Designing a nanobody against a bacterial DUF302 domain-containing protein

Target sequence: MRLYLLEDFTSDQITAITSRLNEMELAGAMEGIYWLPCPQELLSDVQKDHTEECGPHCMAVEINGTELRMELLVRARNKLRCECVSYASPELRAHMIKYIDDMLTELDIYV

Starting nanobody sequence: DVQLQASGGGSVQAGGSLRLSCVASQNIDSLLLTGWYRQVPGSQRERVALIVGGFINYAGSVEGRFTISRDNAKNSIYLQMNNLKPEDSAVYYCRAVKGSVYWGQGTQVTVSS

Structure prediction before any mutation:
Amino acid sequence: MRLYLLEDFTSDQITAITSRLNEMELAGAMEGIYWLPCPQELLSDVQKDHTEECGPHCMAVEINGTELRMELLVRARNKLRCECVSYASPELRAHMIKYIDDMLTELDIYV
Amino acid sequence: DVQLQASGGGSVQAGGSLRLSCVASQNIDSLLLTGWYRQVPGSQRERVALIVGGFINYAGSVEGRFTISRDNAKNSIYLQMNNLKPEDSAVYYCRAVKGSVYWGQGTQVTVSS
């Protein structure tokens, strides 16, 4: 498993992060699970070709206790299993990690 | 900080068309989500159309009649509304997500029978 893990958030910080993710309407069906969309231009060719049928392509973000975990696997929200489900390229994972870091900075959370 | 300026609302008769525009203050390539919502007084804002990483989603009540699109060169998101019905009367808001959620000021659409 490849993931981006941030630990040791205060309860106020977790509340702020959770509130922001809910406001963005990124919440999944399971409590603490959020689906962060990947930009189309950074997807693989297979993922781009599959966007209409399998999309949107997202990374799972889990908020659990005082931790945030983002799995670097690109999942297809409309298909459980497909060849378009694969780990992110170096460019895509860097983009998605920066997105999380920038969101935290906007909340005045410094990791 | 993203500023959104919505325009294009107005009054039309049933069966008519309108095109809403939303201009963003930042490059729309960097936005996580973009879309249109609408609100009738006394109700919650409801989703009309979203663009999510190249994927497009419509509310069932507008599918086949409305088309969302974007023009990255103009930093603009559009909603083409065809075959309008009185039930489509609402204030329409554009919405963008980039670390935070940003809303336009809304533009009134009124459809008379």

The site on the target includes helical R20, E23, M24, Y99 and E106, strand residues L36 and P37, and loop residues E25, G55 and P56. The binder meets it with all three CDR loops and framework Y37. Numbering is sequential along each chain and follows no antibody scheme. All structures and outcomes are computed, and none is confirmed by experiment.

Each mutant is made from the running best, initially the starting nanobody, and compared with it. Replacements are always in the binder.

1. Problem: In CDR3, binder V101 packs against target E23 and M24. Is there any binding benefit from V101Y? Solution: None, it is a large predicted liability. The mutant cannot be placed confidently on the target, perhaps because tyrosine is too bulky for a spot that suits compact valine.

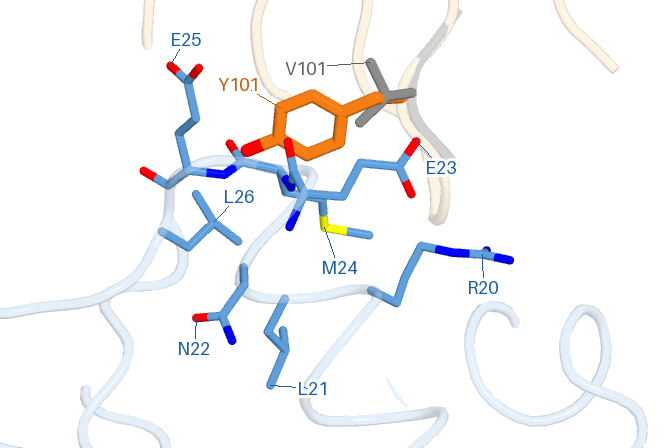
V101Y is overlaid on the earlier pose near target E23 and M24, with the old side chain gray, the new one orange and target residues blue. These views use one predicted model apiece and draw its polar contacts as dashes; the discussion ignores those that don't recur across predictions.

2. Problem: Binder L32 packs against target L36, P37 and Y99, binder G54 grazes target Q40 and T51, and the backbone of binder G99 hydrogen-bonds to target R20 and Y99. Would you expect L32F/G54N/G99P to help engagement? Solution: No, it is predicted to hinder engagement greatly. No reliable binding arrangement emerges. Phenylalanine may crowd its patch or proline may distort CDR3, but the effects cannot be separated.

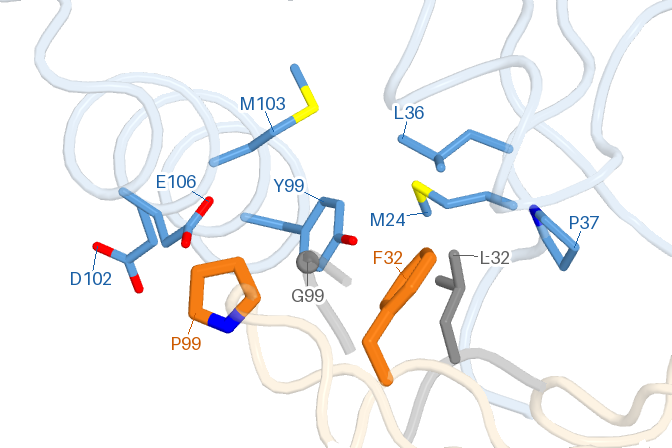
L32F and G99P are shown with target L36, P37 and Y99.

3. Problem: Binder D29 brushes target E41, binder G53 skims target C38, Q40 and T51, and binder S100 hydrogen-bonds to target R20 and E106. Could D29H/G53A/S100T give a tighter hold? Solution: No, the predicted hold is far looser. The binder's position becomes uncertain. Even an added methyl group at 53 or 100 might be awkward, though histidine could also be responsible.

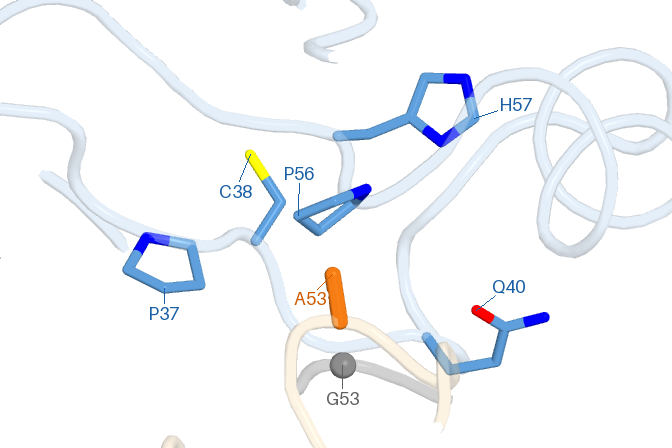
G53A is overlaid on the earlier pose near target P37, C38 and Q40.

4. Problem: Binder D29 lies at the edge of target E41, binder L32 covers target L36, P37 and Y99, and binder G99 bonds to target R20 and Y99. What does D29A/L32F/G99A do to binding? Solution: Decline, predicted to be large. No dependable complex forms in the model. L32F recurs from mutant 2, which makes it a suspect without isolating it.

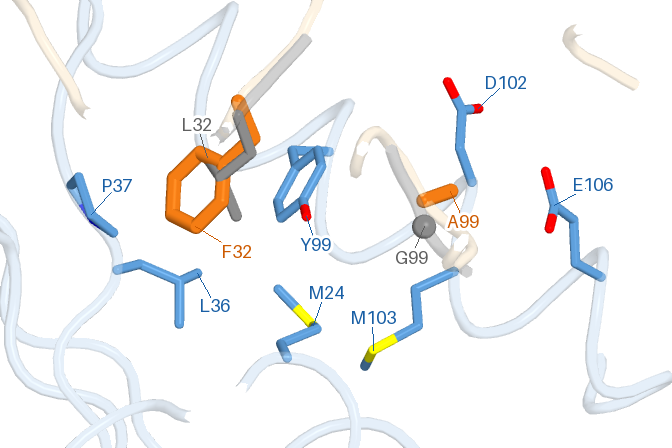
L32F and G99A are shown with target L36, P37 and Y99.

5. Problem: Binder R95 hydrogen-bonds to the backbone of target E23, binder V97 rests on target M24, and binder G99 bonds to target R20 and Y99. Does R95I/V97K/G99V help or hurt? Solution: It hurts predicted binding badly. The new contacts are unresolved. Isoleucine cannot supply arginine's hydrogen bond, and lysine brings charge to a nonpolar contact, so either may contribute.

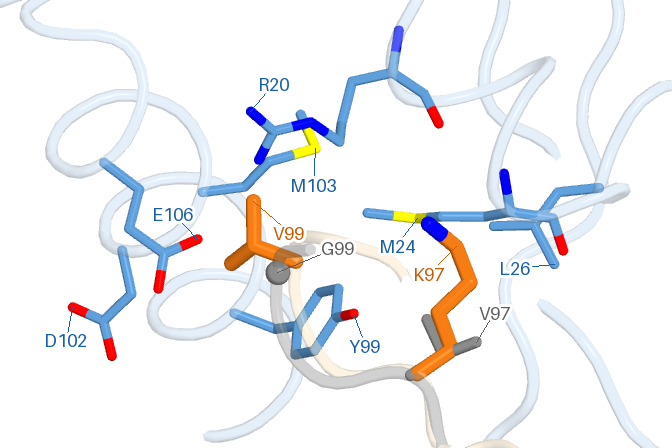
V97K and G99V are overlaid on the earlier pose near target R20, M24 and Y99.

6. Problem: Binder R95 bonds to the target's E23 backbone, binder V97 touches target M24, and binder S100 bonds to target R20 and E106. Is any binding benefit gained from R95L/V97F/S100E? Solution: None, the set is a severe predicted liability. The binder finds no convincing position. Removing two side-chain hydrogen-bond donors while enlarging a packing residue may be more than CDR3 can accommodate.

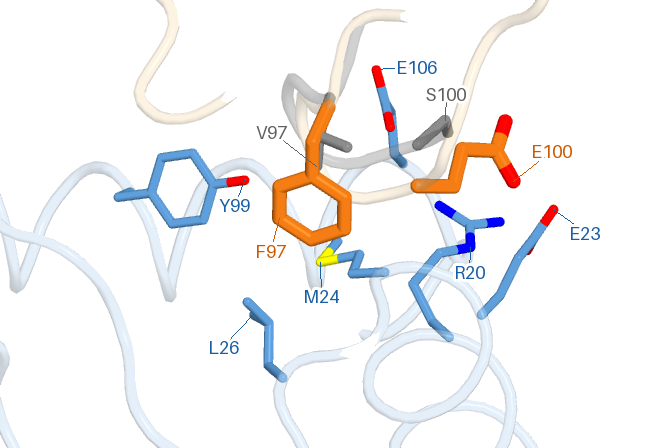
V97F and S100E are overlaid on the earlier pose near target R20, M24 and E106.

7. Problem: In CDR2, binder F55 lies against target G55 and P56. Would you expect F55L to help the binder engage? Solution: No, modelled engagement is far poorer. The placement is no longer trustworthy. Leucine is still hydrophobic, so this glycine-proline surface probably prefers the broad face of an aromatic ring.

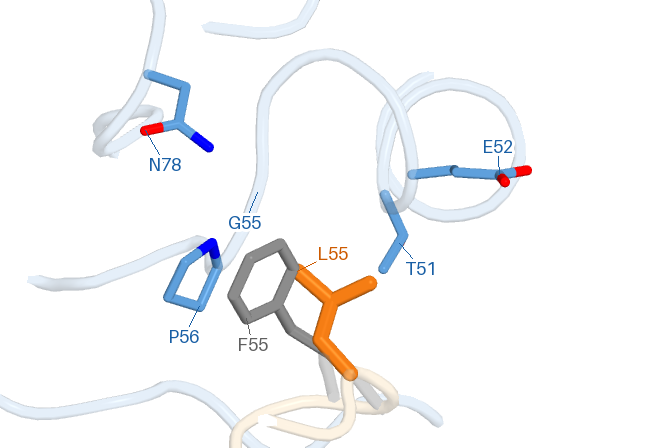
F55L is shown with target G55, P56 and N78.

8. Problem: Binder L33 lightly touches target M24, L26 and P37, binder G54 grazes target Q40 and T51, and binder F55 covers target G55 and P56. Could L33M/G54D/F55Y tighten the hold? Solution: Yes, a tighter hold is predicted, and this becomes the running best. Binder M33 packs against target P37, and binder Y55 keeps the ring contacts. Binder D54 rests on target Q40 and T51, its backbone hydrogen-bonding to Q40. In the binder's framework, Y37 gains packing and R47 a salt bridge with target E25. A closer overall fit seems likely, though no single replacement can be credited.

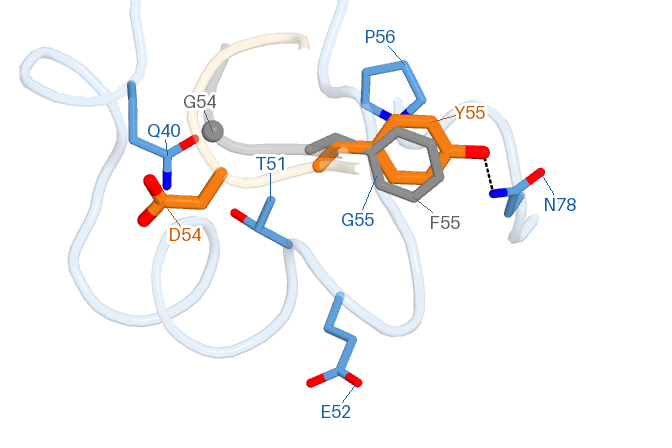
G54D and F55Y are shown with target Q40, T51, G55 and P56.

9. Problem: Binder S100 hydrogen-bonds to target R20 and E106, while binder V101 packs against target E23 and M24. Which word describes the binding consequence of S100I/V101S? Solution: Decline, and a steep one in the prediction. No clear interface remains. Reversing the polar and nonpolar character of these neighbors plausibly costs both hydrogen bonding and packing.

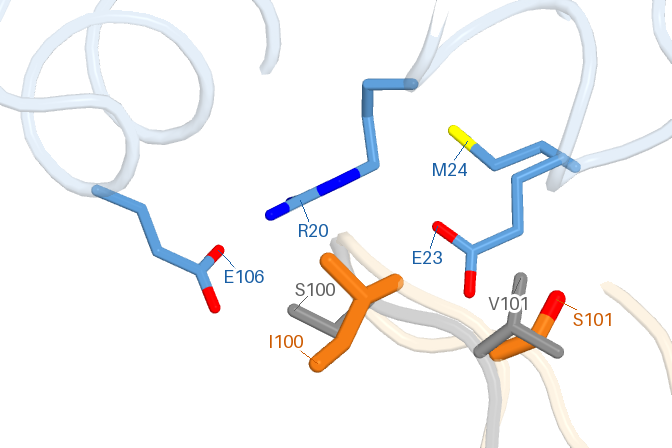
S100I and V101S are overlaid on the earlier pose near target R20, E23, M24 and E106.

10. Problem: Binder G99 bonds through its backbone to target R20 and Y99. Does G99D help or hurt? Solution: It hurts, with far weaker binding predicted. The model cannot settle the binder on the site. A carboxylate here may be repelled by nearby target E106.

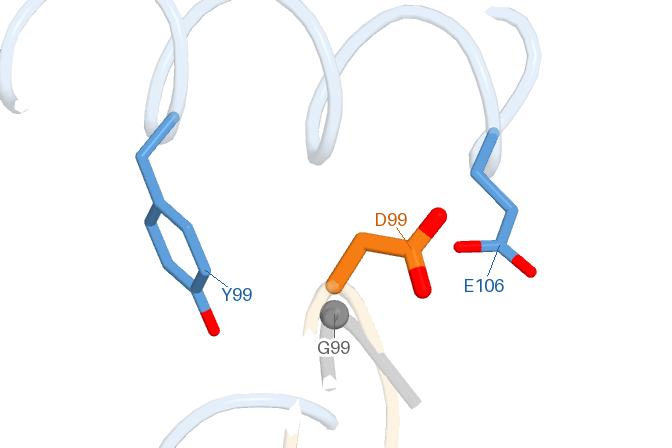
G99D is shown with target Y99 and E106.

11. Problem: Binder S100 hydrogen-bonds to both target R20 and E106. Does S100E bring any binding benefit? Solution: None, it is a major predicted liability. The binding geometry becomes unreliable. Glutamate could in principle pair with the arginine, but it is probably too long and repels target E106, whereas a small hydroxyl suits both partners.

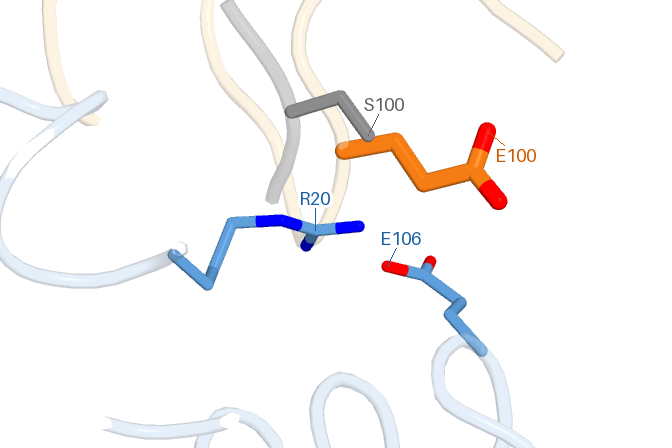
S100E is shown with target R20 and E106.

12. Problem: Binder D54 packs against target Q40 and T51 and bonds to Q40 through its own backbone. Would you expect D54T to aid engagement? Solution: No, it is expected to hinder engagement severely. No firm placement is found. Threonine has the same backbone groups, so its branched shape or lack of charge may be the cause.

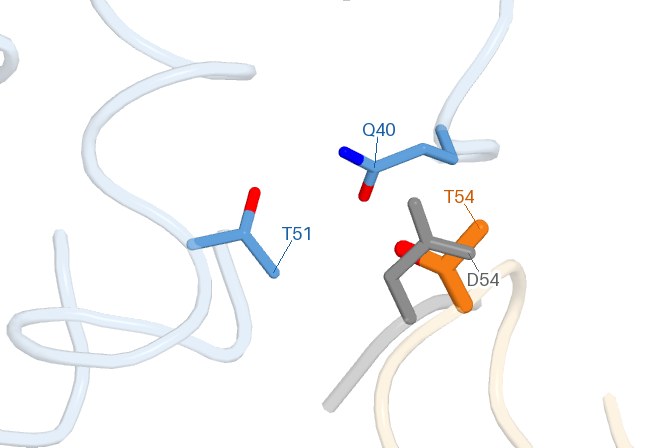
D54T is shown with target Q40 and T51.

13. Problem: Neither binder L31 in CDR1 nor binder N57 in CDR2 touches the target consistently. Could L31F/N57E give a tighter hold? Solution: Yes, the predicted hold is far tighter, and both replacements join the running best. Neither new residue makes a lasting contact, so contacts do not explain the gain. An indirect effect on loop shape is possible, from either replacement or both.

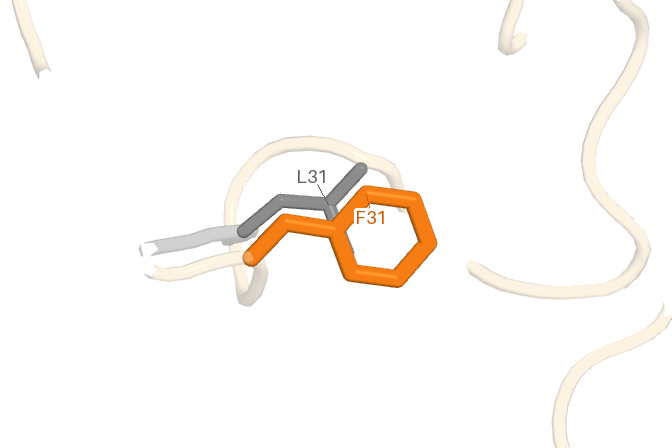
L31F is shown, with no target residue close enough to be drawn.

14. Problem: Binder V52 packs against target P37 and P56. What is the binding consequence of V52Y? Solution: Decline, computed to be large. Tyrosine still touches both prolines, but binder Y37 loses its packing on target E25, and binder R95 loses a bond to the target's M24 backbone. Binder D54 trades its backbone bond to target Q40 for bonding and packing with target T51, while binder D29 approaches like-charged target E41. The larger ring seems to shift the whole interface.

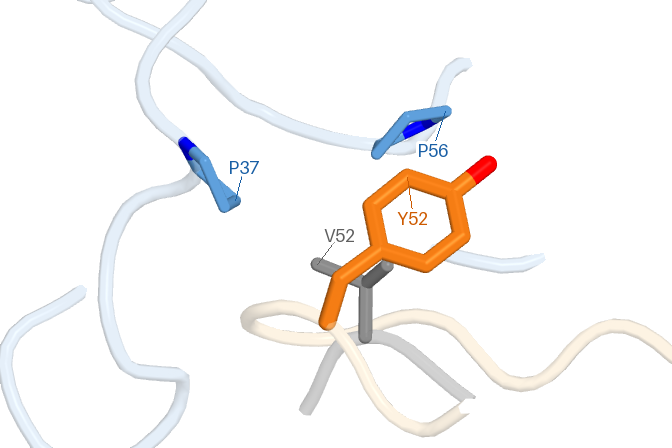
V52Y is shown with target P37 and P56.

15. Problem: Binder D54 packs against and bonds to target Q40, and binder R95 hydrogen-bonds to the backbones of target E23 and M24. Does D54F/R95K help or hurt? Solution: It hurts modelled binding greatly. Binder F54 touches target Q40 without the backbone bond. Binder K95 keeps the bond to target E23 and gains a salt bridge to target E25, but loses target M24. The lost hydrogen bonds may outweigh the new charge pair, though neither replacement is tested alone.

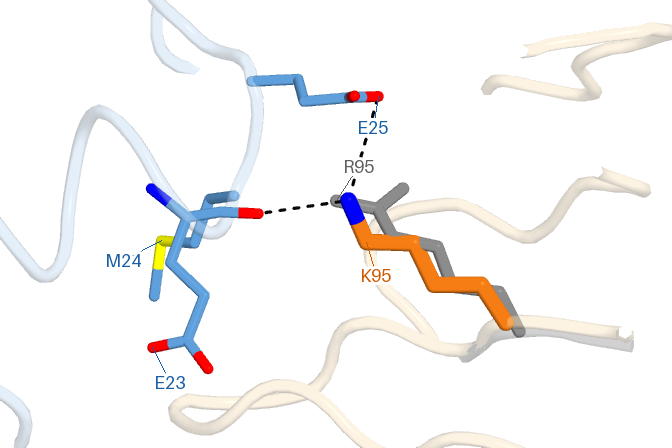
R95K is shown with target E23, M24 and E25.

16. Problem: Binder Y55 covers target G55 and P56 and hydrogen-bonds to target N78, while binder V101 rests on target E23 and M24. Is there any binding benefit from Y55R/V101K? Solution: None, the pair is a heavy predicted liability. The complex is too uncertain to assign contacts. Long, charged side chains are probably poor substitutes at these two packing positions.

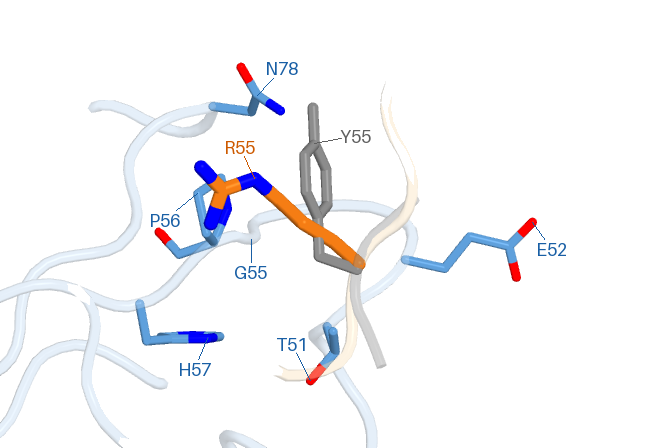
Y55R is overlaid on the earlier pose near target G55, P56 and N78.

17. Problem: Binder G99 offers only its backbone to target R20 and Y99. Would you expect G99Y to help the binder engage? Solution: Yes, it is predicted to help, and it enters the running best. Binder Y99 keeps the backbone bond to target R20, packs against target Y99, D102, M103 and E106, and hydrogen-bonds to D102. Binder L32 gains packing on target L36, and the backbone of binder K98 now bonds to target Y99. The ring apparently covers unused helical surface, with a hydroxyl that suits its acidic edge.

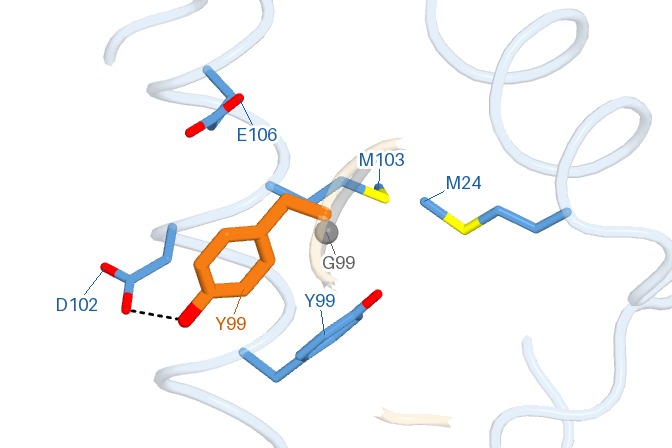
G99Y is shown with target Y99, D102, M103 and E106.

18. Problem: Binder Y55 lies on target G55 and P56 and hydrogen-bonds to target N78. Could Y55F tighten the hold? Solution: No, the predicted hold stays similar, and the running best keeps tyrosine. Phenylalanine retains the packing and loses the hydrogen bond. Together with F55L, this suggests that the ring matters more than its hydroxyl.

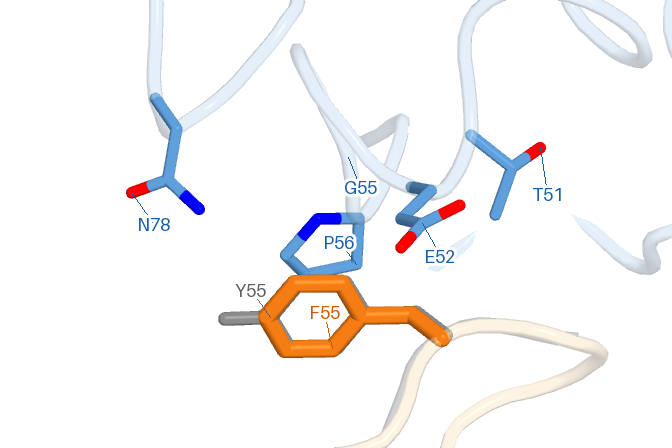
Y55F is shown with target G55, P56 and N78.

The best design overall carries L31F/L33M/G54D/F55Y/N57E/G99Y. It has a confidently modelled interface and is predicted to bind far better than the start.

Final sequence: DVQLQASGGGSVQAGGSLRLSCVASQNIDSFLMTGWYRQVPGSQRERVALIVGDYIEYAGSVEGRFTISRDNAKNSIYLQMNNLKPEDSAVYYCRAVKYSVYWGQGTQVTVSS

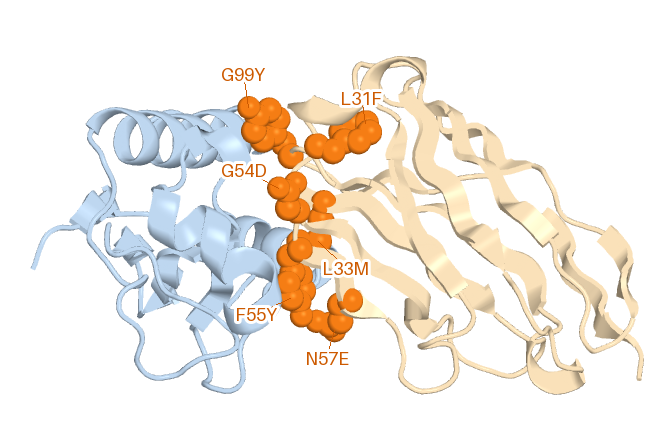
The final complex shows the target in pale blue and the binder in pale orange, with side chains that differ from the start as orange spheres.

Against this target's helices, the predictions favor a CDR3 that combines hydrogen bonding with close packing. Binder R95 reaches the backbone of target E23 and M24, compact binder V97 and V101 rest on target M24, and small, polar binder S100 bonds to target R20. Tyrosine at binder 99 covers the surface around target D102 and M103.

Around target P37 and P56, the predictions favor moderately sized nonpolar residues at binder 32, 33 and 52, plus phenylalanine or tyrosine at 55. Binder D54 suits target Q40, and binder Y37 and R47 meet target E25. Binder F31 and E57 are worth keeping as a pair, although their predicted benefit is unexplained.

In the binder, the predictions argue against acidic side chains at 99 or 100, bulky tyrosine at 52 or 101, threonine at 54, and loss of the aromatic ring at 55.